Designing a nanobody against a DUF3343 domain-containing protein

The starting design is a 123-residue nanobody that has no confidently predicted way of sitting on its target, a DUF3343 domain-containing protein from Clostridium intestinale. Every structure and every effect on binding described here is computed, not measured.

Target sequence: MKIAYIVVFYSNSECLQLFKILKNKEFDISMIATPCTITAGCSRAIEFTENDLDKVIEEIKSNSIRIRNVYKRVINGKSLRYVLVKI

Starting nanobody: QVQLVESGGGLVQAGGSLRLSCAASGSISNIYDMGWYRQAPGKERELVAAIYFLDITEYADSVKGRFTISRDNAKNTVYLQMNSLKPEDTAVYYCNFLAVRSSGERITEYSYWGKGTPVTVSS

Backbone model:
């Protein structure tokens, strides 16, 4: 079972803002296209590993970055699920 | 099936305060944003306040410092504390919840609106 987290944004500028902060703090993150099953628009998202969730959430909060939502992506064999992360 | 139920509106004198509440009548899974909008006669509906992930908030410039949005996620309830009310705050106030349904690979977005609660601020 593979688990990752995806941060989805209202704007690409907010995505770039968080990406820069997380890269400067050496988080292992990727900028990806937001999966079409999450949104129909052409937008960017940030993917990170399950081990970094609490630290990434702390950075979002401390920098007051507006995000749309966070999804947990679960891959179990051939199945793929997105689960909204609730705080 | 699910309805948003607003309360706390009414008539108040300028300078007064009101506290609006909004809750769902049933279960809504995966609410991610809650907000308050208002519409005065002859005008378009406008955002008053929104509360986002981790309680990050946004306010219309006209209400900053006077209004405070908050929520209780356990009760799926959003509040708007309105202080120092002015006649120009007279409007119907609507609550709005944004939610998703996640079923396997598919994500579907839903917007729920309340029926509105009238607020009248007399001079």
């Amino acid at each position: 079972m593979k688990i990752a987290y995806i941060v989805v944004f209202y704007s690409n500028s907010e995505c770039l803002q968080l990406f820069k902060i997380l890269k400067n703090k050496e988080f292992d993150i990727s900028m990806i296209a937001t999966p079409c099953t999450i949104t129909a628009g052409c937008s960017r998202a940030i993917e990170f590993t399950e081990n970094d969730l609490d630290k990434v959430i702390e950075e979002i909060k401390s920098n007051s970055i507006r995000i749309r939502n966070v999804y947990k992506r679960v891959i179990n064999g051939k199945s793929l699920r997105y689960v909204l992360v609730k705080i | 099936q699910v309805q948003l139920v607003e309360s706390g509106g009414g008539l108040v004198q300028a300078g007064g305060s009101l506290r609006l509440s909004c809750a769902a009548s049933g279960s809504i899974s995966n609410i991610y944003d809650m907000g308050w909008y208002r519409q005065a006669p002859g005008k378009e509906r406008e955002l008053v306040a929104a509360i986002y992930f981790l309680d990050i908030t946004e306010y219309a410039d006209s209400v900053k410092g006077r209004f405070t949005i908050s929520r209780d996620n356990a009760k799926n309830t959003v509040y708007l504390q309105m202080n120092s009310l002015k006649p120009e705050d007279t409007a119907v106030y609507y609550c709005n919840f944004l939610a998703v349904r996640s079923s396997g690979e598919r994500i579907t977005e839903y917007s729920y609106w309340g029926k509105g609660t009238p607020v009248t601020v007399s001079s």

Residues are numbered sequentially along each chain, not by an antibody scheme. Each step edits the nanobody and compares the result with the incumbent, the best design so far.

Problem 1. Explain briefly how changing isoleucine 56 to valine affects predicted binding. Ile56, in CDR2, has no reliable contacts yet.

Solution. It erodes predicted binding, and the incumbent stays. The variant also lacks a dependable pose, so no contact explains the cost of this shorter side chain.

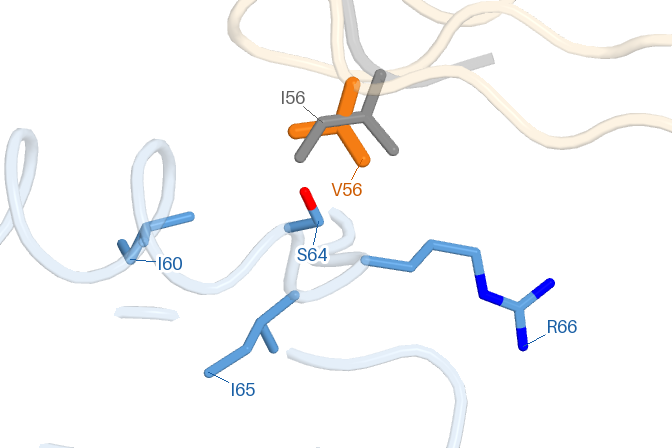
Isoleucine 56 to valine, with the old side chain gray, the new one orange, and target Ile60, Ser64, Ile65 and Arg66 blue. In every panel, a dashed line is a polar contact in that particular model; a bond that most other predictions lack is treated as absent in the text.

Problem 2. True or false: changing tyrosine 52 to tryptophan and leucine 54 to arginine strengthens predicted binding. Neither CDR2 residue has an established partner.

Solution. False; modelled binding gets weaker, and both edits are dropped. One adds bulk and the other positive charge, but with the pose still unsettled, neither can be singled out.

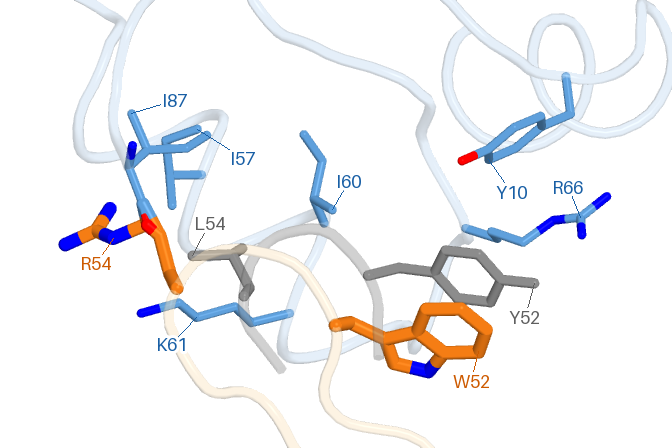
Tyrosine 52 to tryptophan and leucine 54 to arginine, with target Tyr10, Ile57, Ile60 and Arg66.

Problem 3. Is the interaction likely to be reinforced by changing phenylalanine 53 to leucine? Phe53, also in CDR2, has no contacts that can be trusted.

Solution. Yes, it is predicted to be reinforced, and this variant becomes the incumbent. A defined pose appears, with Leu53 resting against target Ile67 and Asn69. The smaller hydrophobic side chain may fit where a rigid aromatic ring does not.

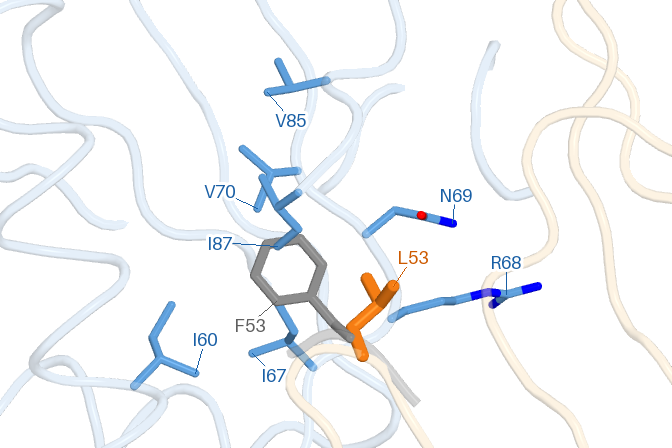
Phenylalanine 53 to leucine, with target Ile67, Asn69 and Ile87.

Problem 4. Would changing leucine 53 to threonine make predicted binding better or worse? Leu53 lies against target Ile67 and Asn69.

Solution. Neither; computed binding is about the same, so leucine stays. Thr53 touches target Ile67 and Ile87 and hydrogen-bonds to the backbone of target Arg68. That bond may offset the loss of nonpolar surface, and both side chains tolerated here are smaller than phenylalanine.

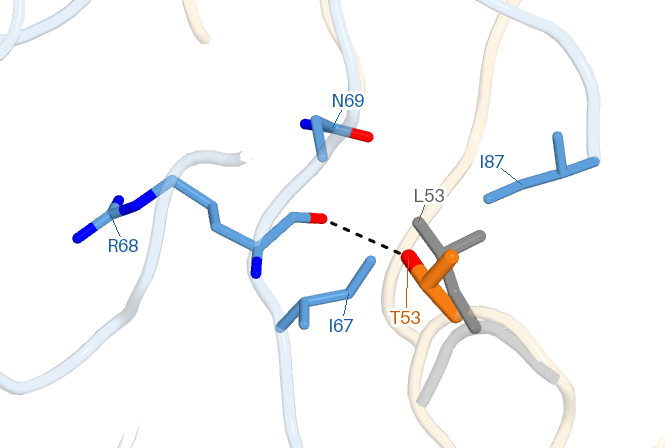
Leucine 53 to threonine, with target Ile67, Arg68, Asn69 and Ile87.

Problem 5. Explain how changing serine 102 to glutamate affects predicted binding. Ser102, in CDR3, makes no lasting contact with the target.

Solution. It greatly boosts predicted binding, and the edit is kept. Glu102 leans on target Leu84 and hydrogen-bonds to its backbone. The longer side chain probably reaches a strand that serine cannot, giving CDR3 an extra anchor.

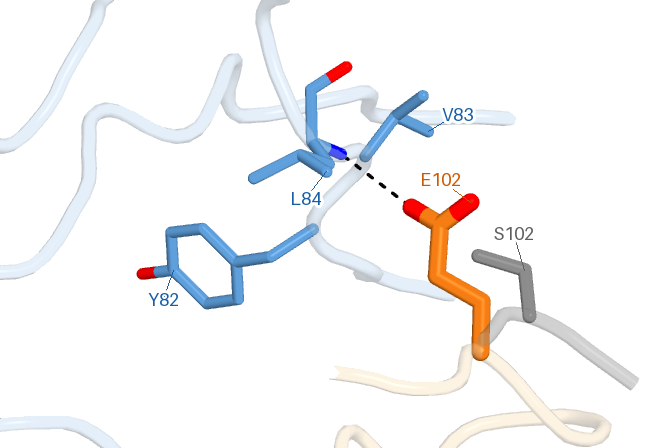
Serine 102 to glutamate, with target Tyr82, Val83 and Leu84.

Problem 6. True or false: changing tyrosine 52 to isoleucine and isoleucine 107 to leucine strengthens predicted binding. Tyr52 packs against target Tyr10 and Arg66 and hydrogen-bonds to the latter. Ile107, in CDR3, pairs backbone to backbone with target Thr37 and nestles against target Ile38, Tyr71 and Tyr82.

Solution. False; modelled binding gets much weaker, and the incumbent stands. No reliable pose remains. Position 52 loses its ring and hydroxyl, while leucine's different branching may fit the hydrophobic patch poorly. Either edit could be responsible.

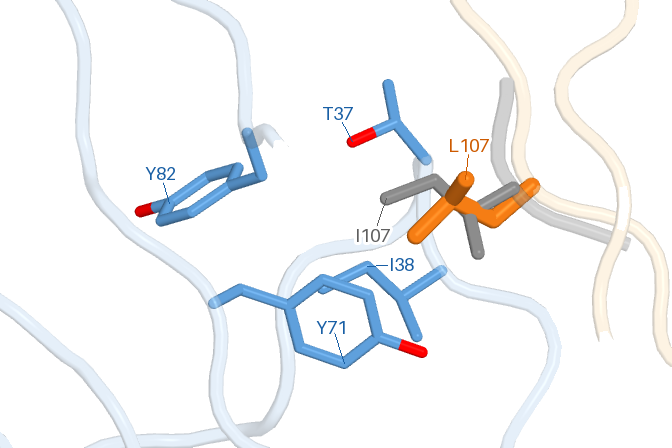
Isoleucine 107 to leucine, overlaid on the earlier pose, with target Thr37, Ile38, Tyr71 and Tyr82.

Problem 7. Is the interaction likely to be reinforced by changing tyrosine 110 to isoleucine? Tyr110, in CDR3, has no consistent target contact.

Solution. No, it is predicted to be severely undermined, and tyrosine stays. The pose becomes uncertain, which the contacts do not explain. The ring may help support the shape of CDR3.

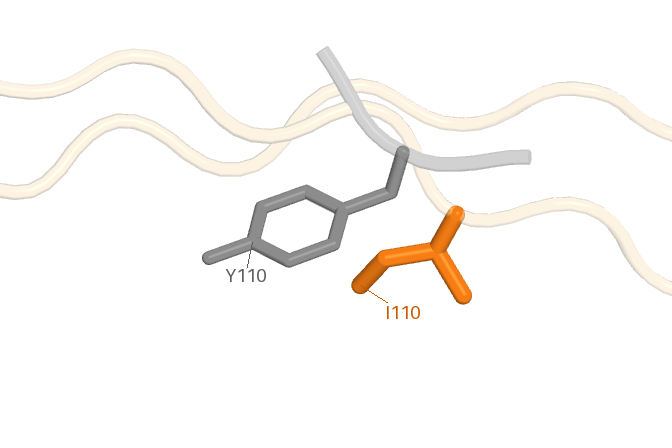
Tyrosine 110 to isoleucine, with no target residue near enough to draw.

Problem 8. Would changing tyrosine 52 to arginine and glutamate 102 to tyrosine make predicted binding better or worse? Tyr52 engages target Tyr10 and Arg66, and Glu102 holds target Leu84.

Solution. Modelled binding is far worse than the incumbent's, and both edits are discarded. The variant has no settled placement. Arg52 would bring positive charge beside target Arg66, and Tyr102 gives up the carboxylate that probably grips the target backbone. Their effects cannot be separated.

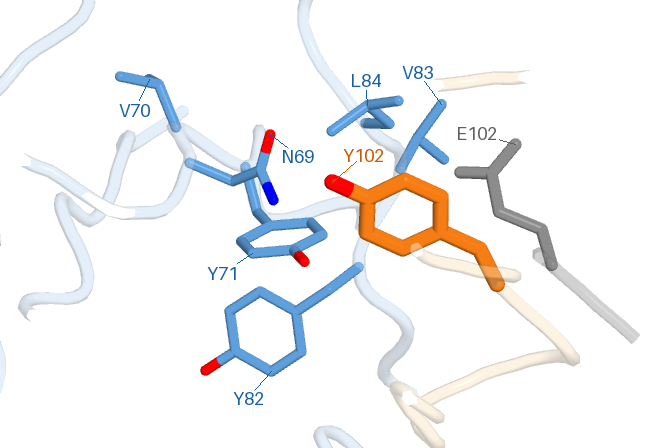
Glutamate 102 to tyrosine, overlaid on the earlier pose, with target Tyr71, Tyr82, Val83 and Leu84.

Problem 9. Explain how changing aspartate 33 to asparagine and leucine 98 to lysine affects predicted binding. Asp33, in CDR1, hydrogen-bonds to target Tyr10. Leu98, in CDR3, has no regular partner on the target.

Solution. The pair boosts predicted binding and is carried forward. Asn33 only grazes target Tyr10, and Lys98 makes no stable contact, so the contacts do not account for the gain. Both edits make the nanobody's charge more positive, which might matter, but neither is tested alone.

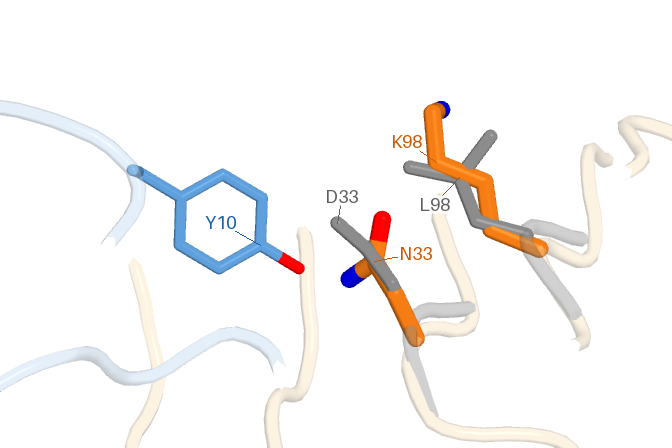
Aspartate 33 to asparagine and leucine 98 to lysine, with target Tyr10.

Problem 10. True or false: with Asn33 and Lys98 in place, changing tyrosine 110 to isoleucine strengthens predicted binding. Tyr110 still has no lasting target contact.

Solution. False; computed binding again gets much weaker, and the edit is rejected. The pose is lost in this background too, consistent with an indirect, structural role for Tyr110.

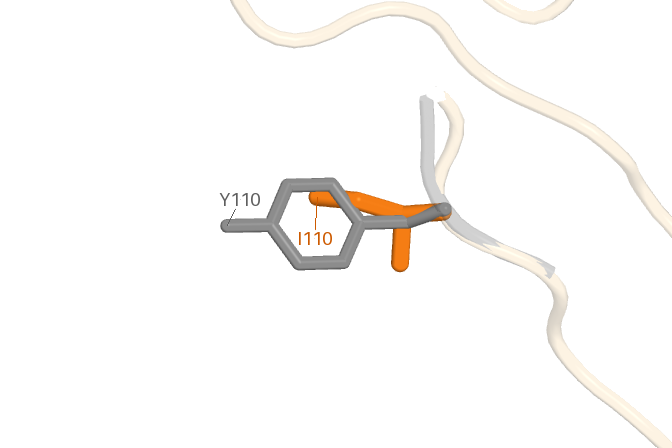
Tyrosine 110 to isoleucine, overlaid on the earlier pose, with no target residue within drawing range.

Problem 11. Is the interaction likely to be reinforced by changing tyrosine 52 to histidine and glutamate 58 to arginine? Tyr52 lies against target Tyr10 and Arg66, and Glu58, also in CDR2, forms a salt bridge with that arginine.

Solution. No, it is predicted to be badly undermined, and the incumbent remains. No credible pose is found. Reversing the charge at 58 would turn attraction to target Arg66 into repulsion, and histidine may be too short to replace tyrosine's hydrogen bond. Blame cannot be assigned to either alone.

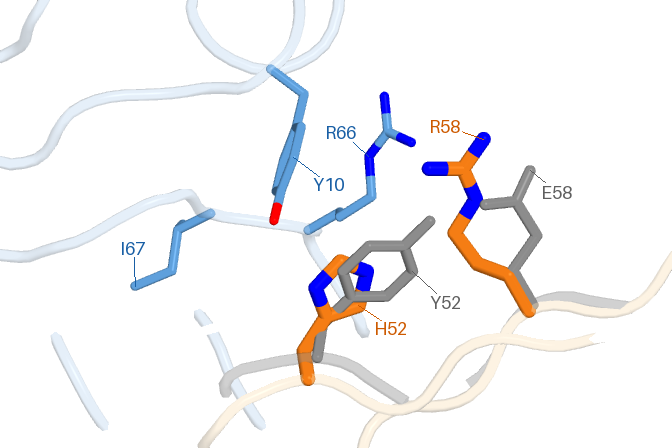
Tyrosine 52 to histidine and glutamate 58 to arginine, overlaid on the earlier pose, with target Tyr10, Arg66 and Ile67.

Problem 12. Would changing asparagine 30 to aspartate and isoleucine 56 to threonine make predicted binding better or worse? Asn30, in CDR1, touches target Leu84, and Ile56 rests on target Ser64 and Ile65.

Solution. Computed binding is far worse, so neither edit survives. The pose is no longer dependable. Asp30 would put a charge beside a hydrophobic residue, while Thr56, like valine earlier, offers less nonpolar surface. Either or both may contribute.

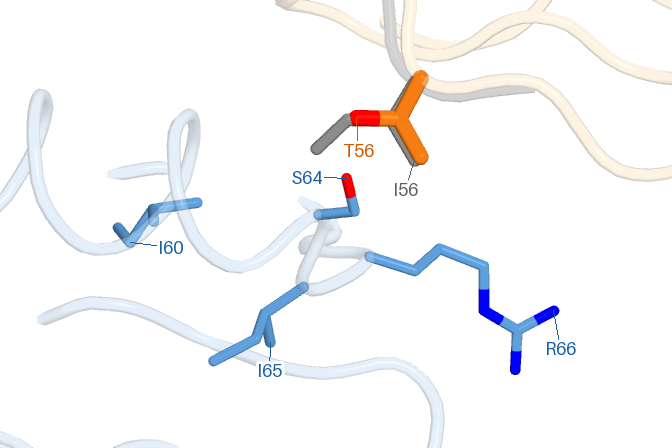
Isoleucine 56 to threonine, overlaid on the earlier pose, with target Ile60, Ser64, Ile65 and Arg66.

Problem 13. Explain how changing asparagine 30 to isoleucine and glutamate 109 to leucine affects predicted binding. Asn30 contacts target Leu84. Glu109, in CDR3, forms a salt bridge with target Arg68 and hydrogen-bonds through its backbone to target Thr39.

Solution. The pair sharply erodes predicted binding and is set aside. The variant cannot be placed with confidence. Leucine cannot form the salt bridge, a plausible cause, though Ile30 could also disturb CDR1.

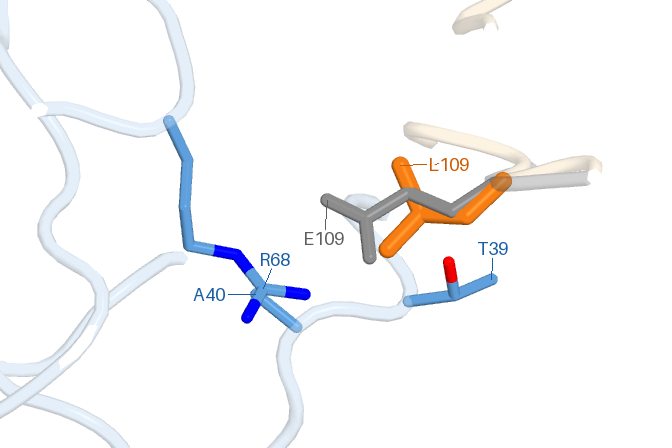
Glutamate 109 to leucine, overlaid on the earlier pose, with target Thr39, Ala40 and Arg68.

Problem 14. True or false: changing arginine 106 to lysine strengthens predicted binding. Arg106, in CDR3, just brushes target Cys36 and Thr37.

Solution. False; modelled binding is essentially unchanged, and arginine stays. Lys106 lightly touches target Thr37 and Thr39. Swapping one long, positive side chain for another probably matters little when neither is closely engaged.

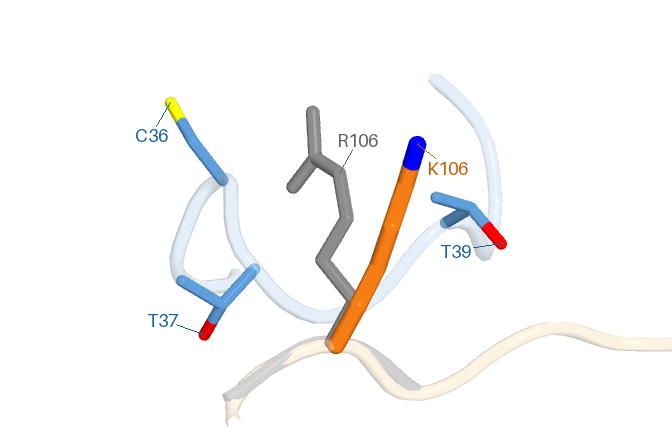
Arginine 106 to lysine, with target Cys36, Thr37 and Thr39.

Problem 15. Is the interaction likely to be reinforced by changing leucine 54 to glutamine and glutamate 105 to aspartate? Leu54 sits among target Ile57, Ile60, Lys61 and Ile87. Glu105, in CDR3, skims target Thr37 and Arg81.

Solution. No, it is predicted to be heavily undermined, and the incumbent holds. The pose becomes unreliable. A polar amide seems ill suited to a patch of three isoleucines, but shortening residue 105 may also be costly.

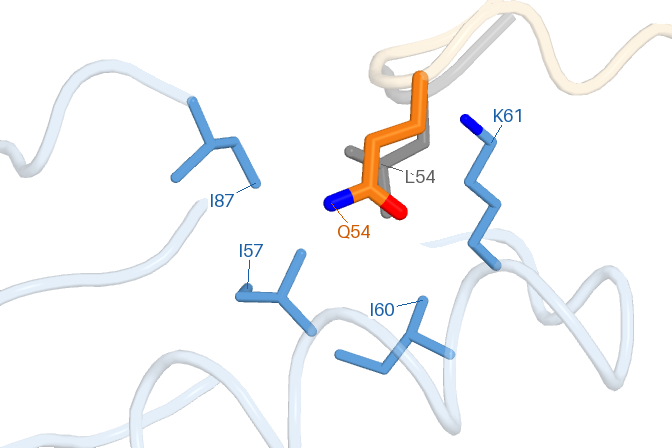
Leucine 54 to glutamine, overlaid on the earlier pose, with target Ile57, Ile60, Lys61 and Ile87.

Problem 16. Would changing glutamate 105 to threonine, on its own, make predicted binding better or worse? Glu105 has only glancing contact with target Thr37 and Arg81.

Solution. Computed binding is far worse, and glutamate stays. The pose is lost, a larger effect than such light contacts explain. Glutamate's reach toward target Arg81, or its influence on the loop's shape, may matter. This also means Gln54 need not be the cause of the previous step's loss.

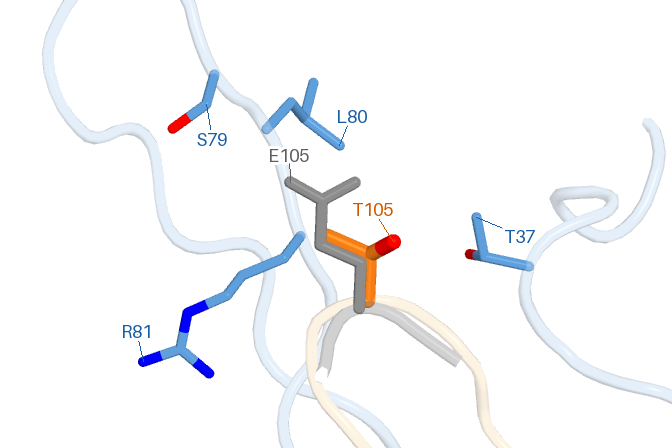
Glutamate 105 to threonine, overlaid on the earlier pose, with target Thr37, Ser79, Leu80 and Arg81.

Problem 17. Explain how changing tyrosine 32 to asparagine and arginine 106 to glutamine affects predicted binding. Tyr32, in CDR1, lies against target Tyr10, Arg68 and Asn69, while Arg106 grazes target Cys36 and Thr37.

Solution. The pair boosts predicted binding and gives a new incumbent. Asn32 hydrogen-bonds to target Asn69 and the backbone of target Arg68, and Gln106 settles against target Thr37. Elsewhere, Asn33 gains a hydrogen bond to target Tyr10, and Leu53 loses contact with target Ile67. A small amide may suit the polar strand better than a ring, but the credit cannot be divided between the edits.

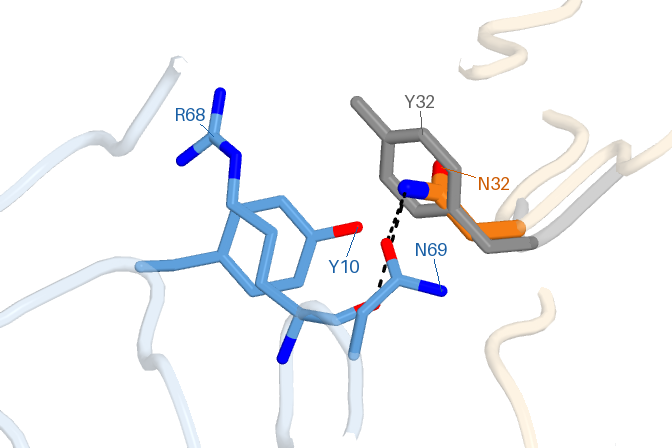
Tyrosine 32 to asparagine, with target Tyr10, Arg68 and Asn69.

This incumbent is the best design overall, with a confidently modelled interface and far better predicted binding than the start. It carries six edits: tyrosine 32 to asparagine, aspartate 33 to asparagine, phenylalanine 53 to leucine, leucine 98 to lysine, serine 102 to glutamate and arginine 106 to glutamine.

Final nanobody: QVQLVESGGGLVQAGGSLRLSCAASGSISNINNMGWYRQAPGKERELVAAIYLLDITEYADSVKGRFTISRDNAKNTVYLQMNSLKPEDTAVYYCNFKAVRESGEQITEYSYWGKGTPVTVSS

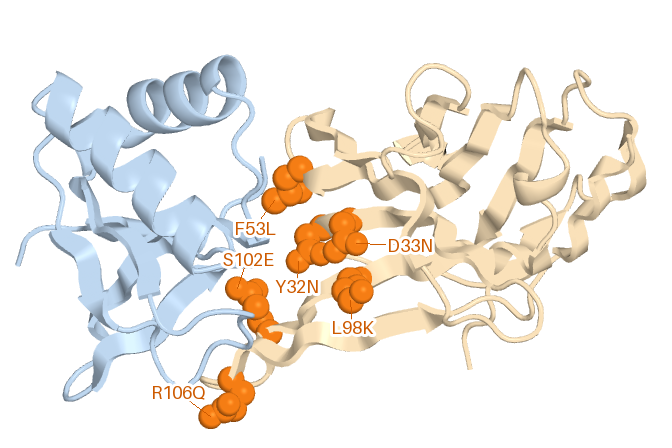
The whole final complex, with the target pale blue, the nanobody pale orange, and side chains that differ from the start as orange spheres.

For this target, the predictions favor hydrophobic anchors supported by well-placed polar groups. In CDR2, they favor aliphatic Leu54 against the target's Ile57, Ile60 and Ile87, Ile56 against its Ser64 and Ile65, and a modestly sized leucine or threonine at 53. Target Arg66 is met by the ring and hydroxyl of Tyr52 and the negative charge of Glu58. In CDR1, small neutral amides serve, with Asn30 on target Leu84 and Asn32 and Asn33 hydrogen-bonding to target Arg68, Asn69 and Tyr10.

In CDR3, Ile107 packs against target Ile38, Tyr71 and Tyr82 while its backbone pairs with target Thr37 and Thr39. Glu109 offers an acid to target Arg68, and Val100 and Glu102 hold target Leu84. Glutamate at 102 has the strongest support of any single edit.

The predictions disfavor phenylalanine at 53, shorter residues at 56, and replacing Glu105 or Tyr110, despite how little these two touch the target. They also argue against polar residues at 54, positive charge near target Arg66, and giving up Tyr52, Ile107 or either salt bridge, although those warnings rest on paired edits and are less certain.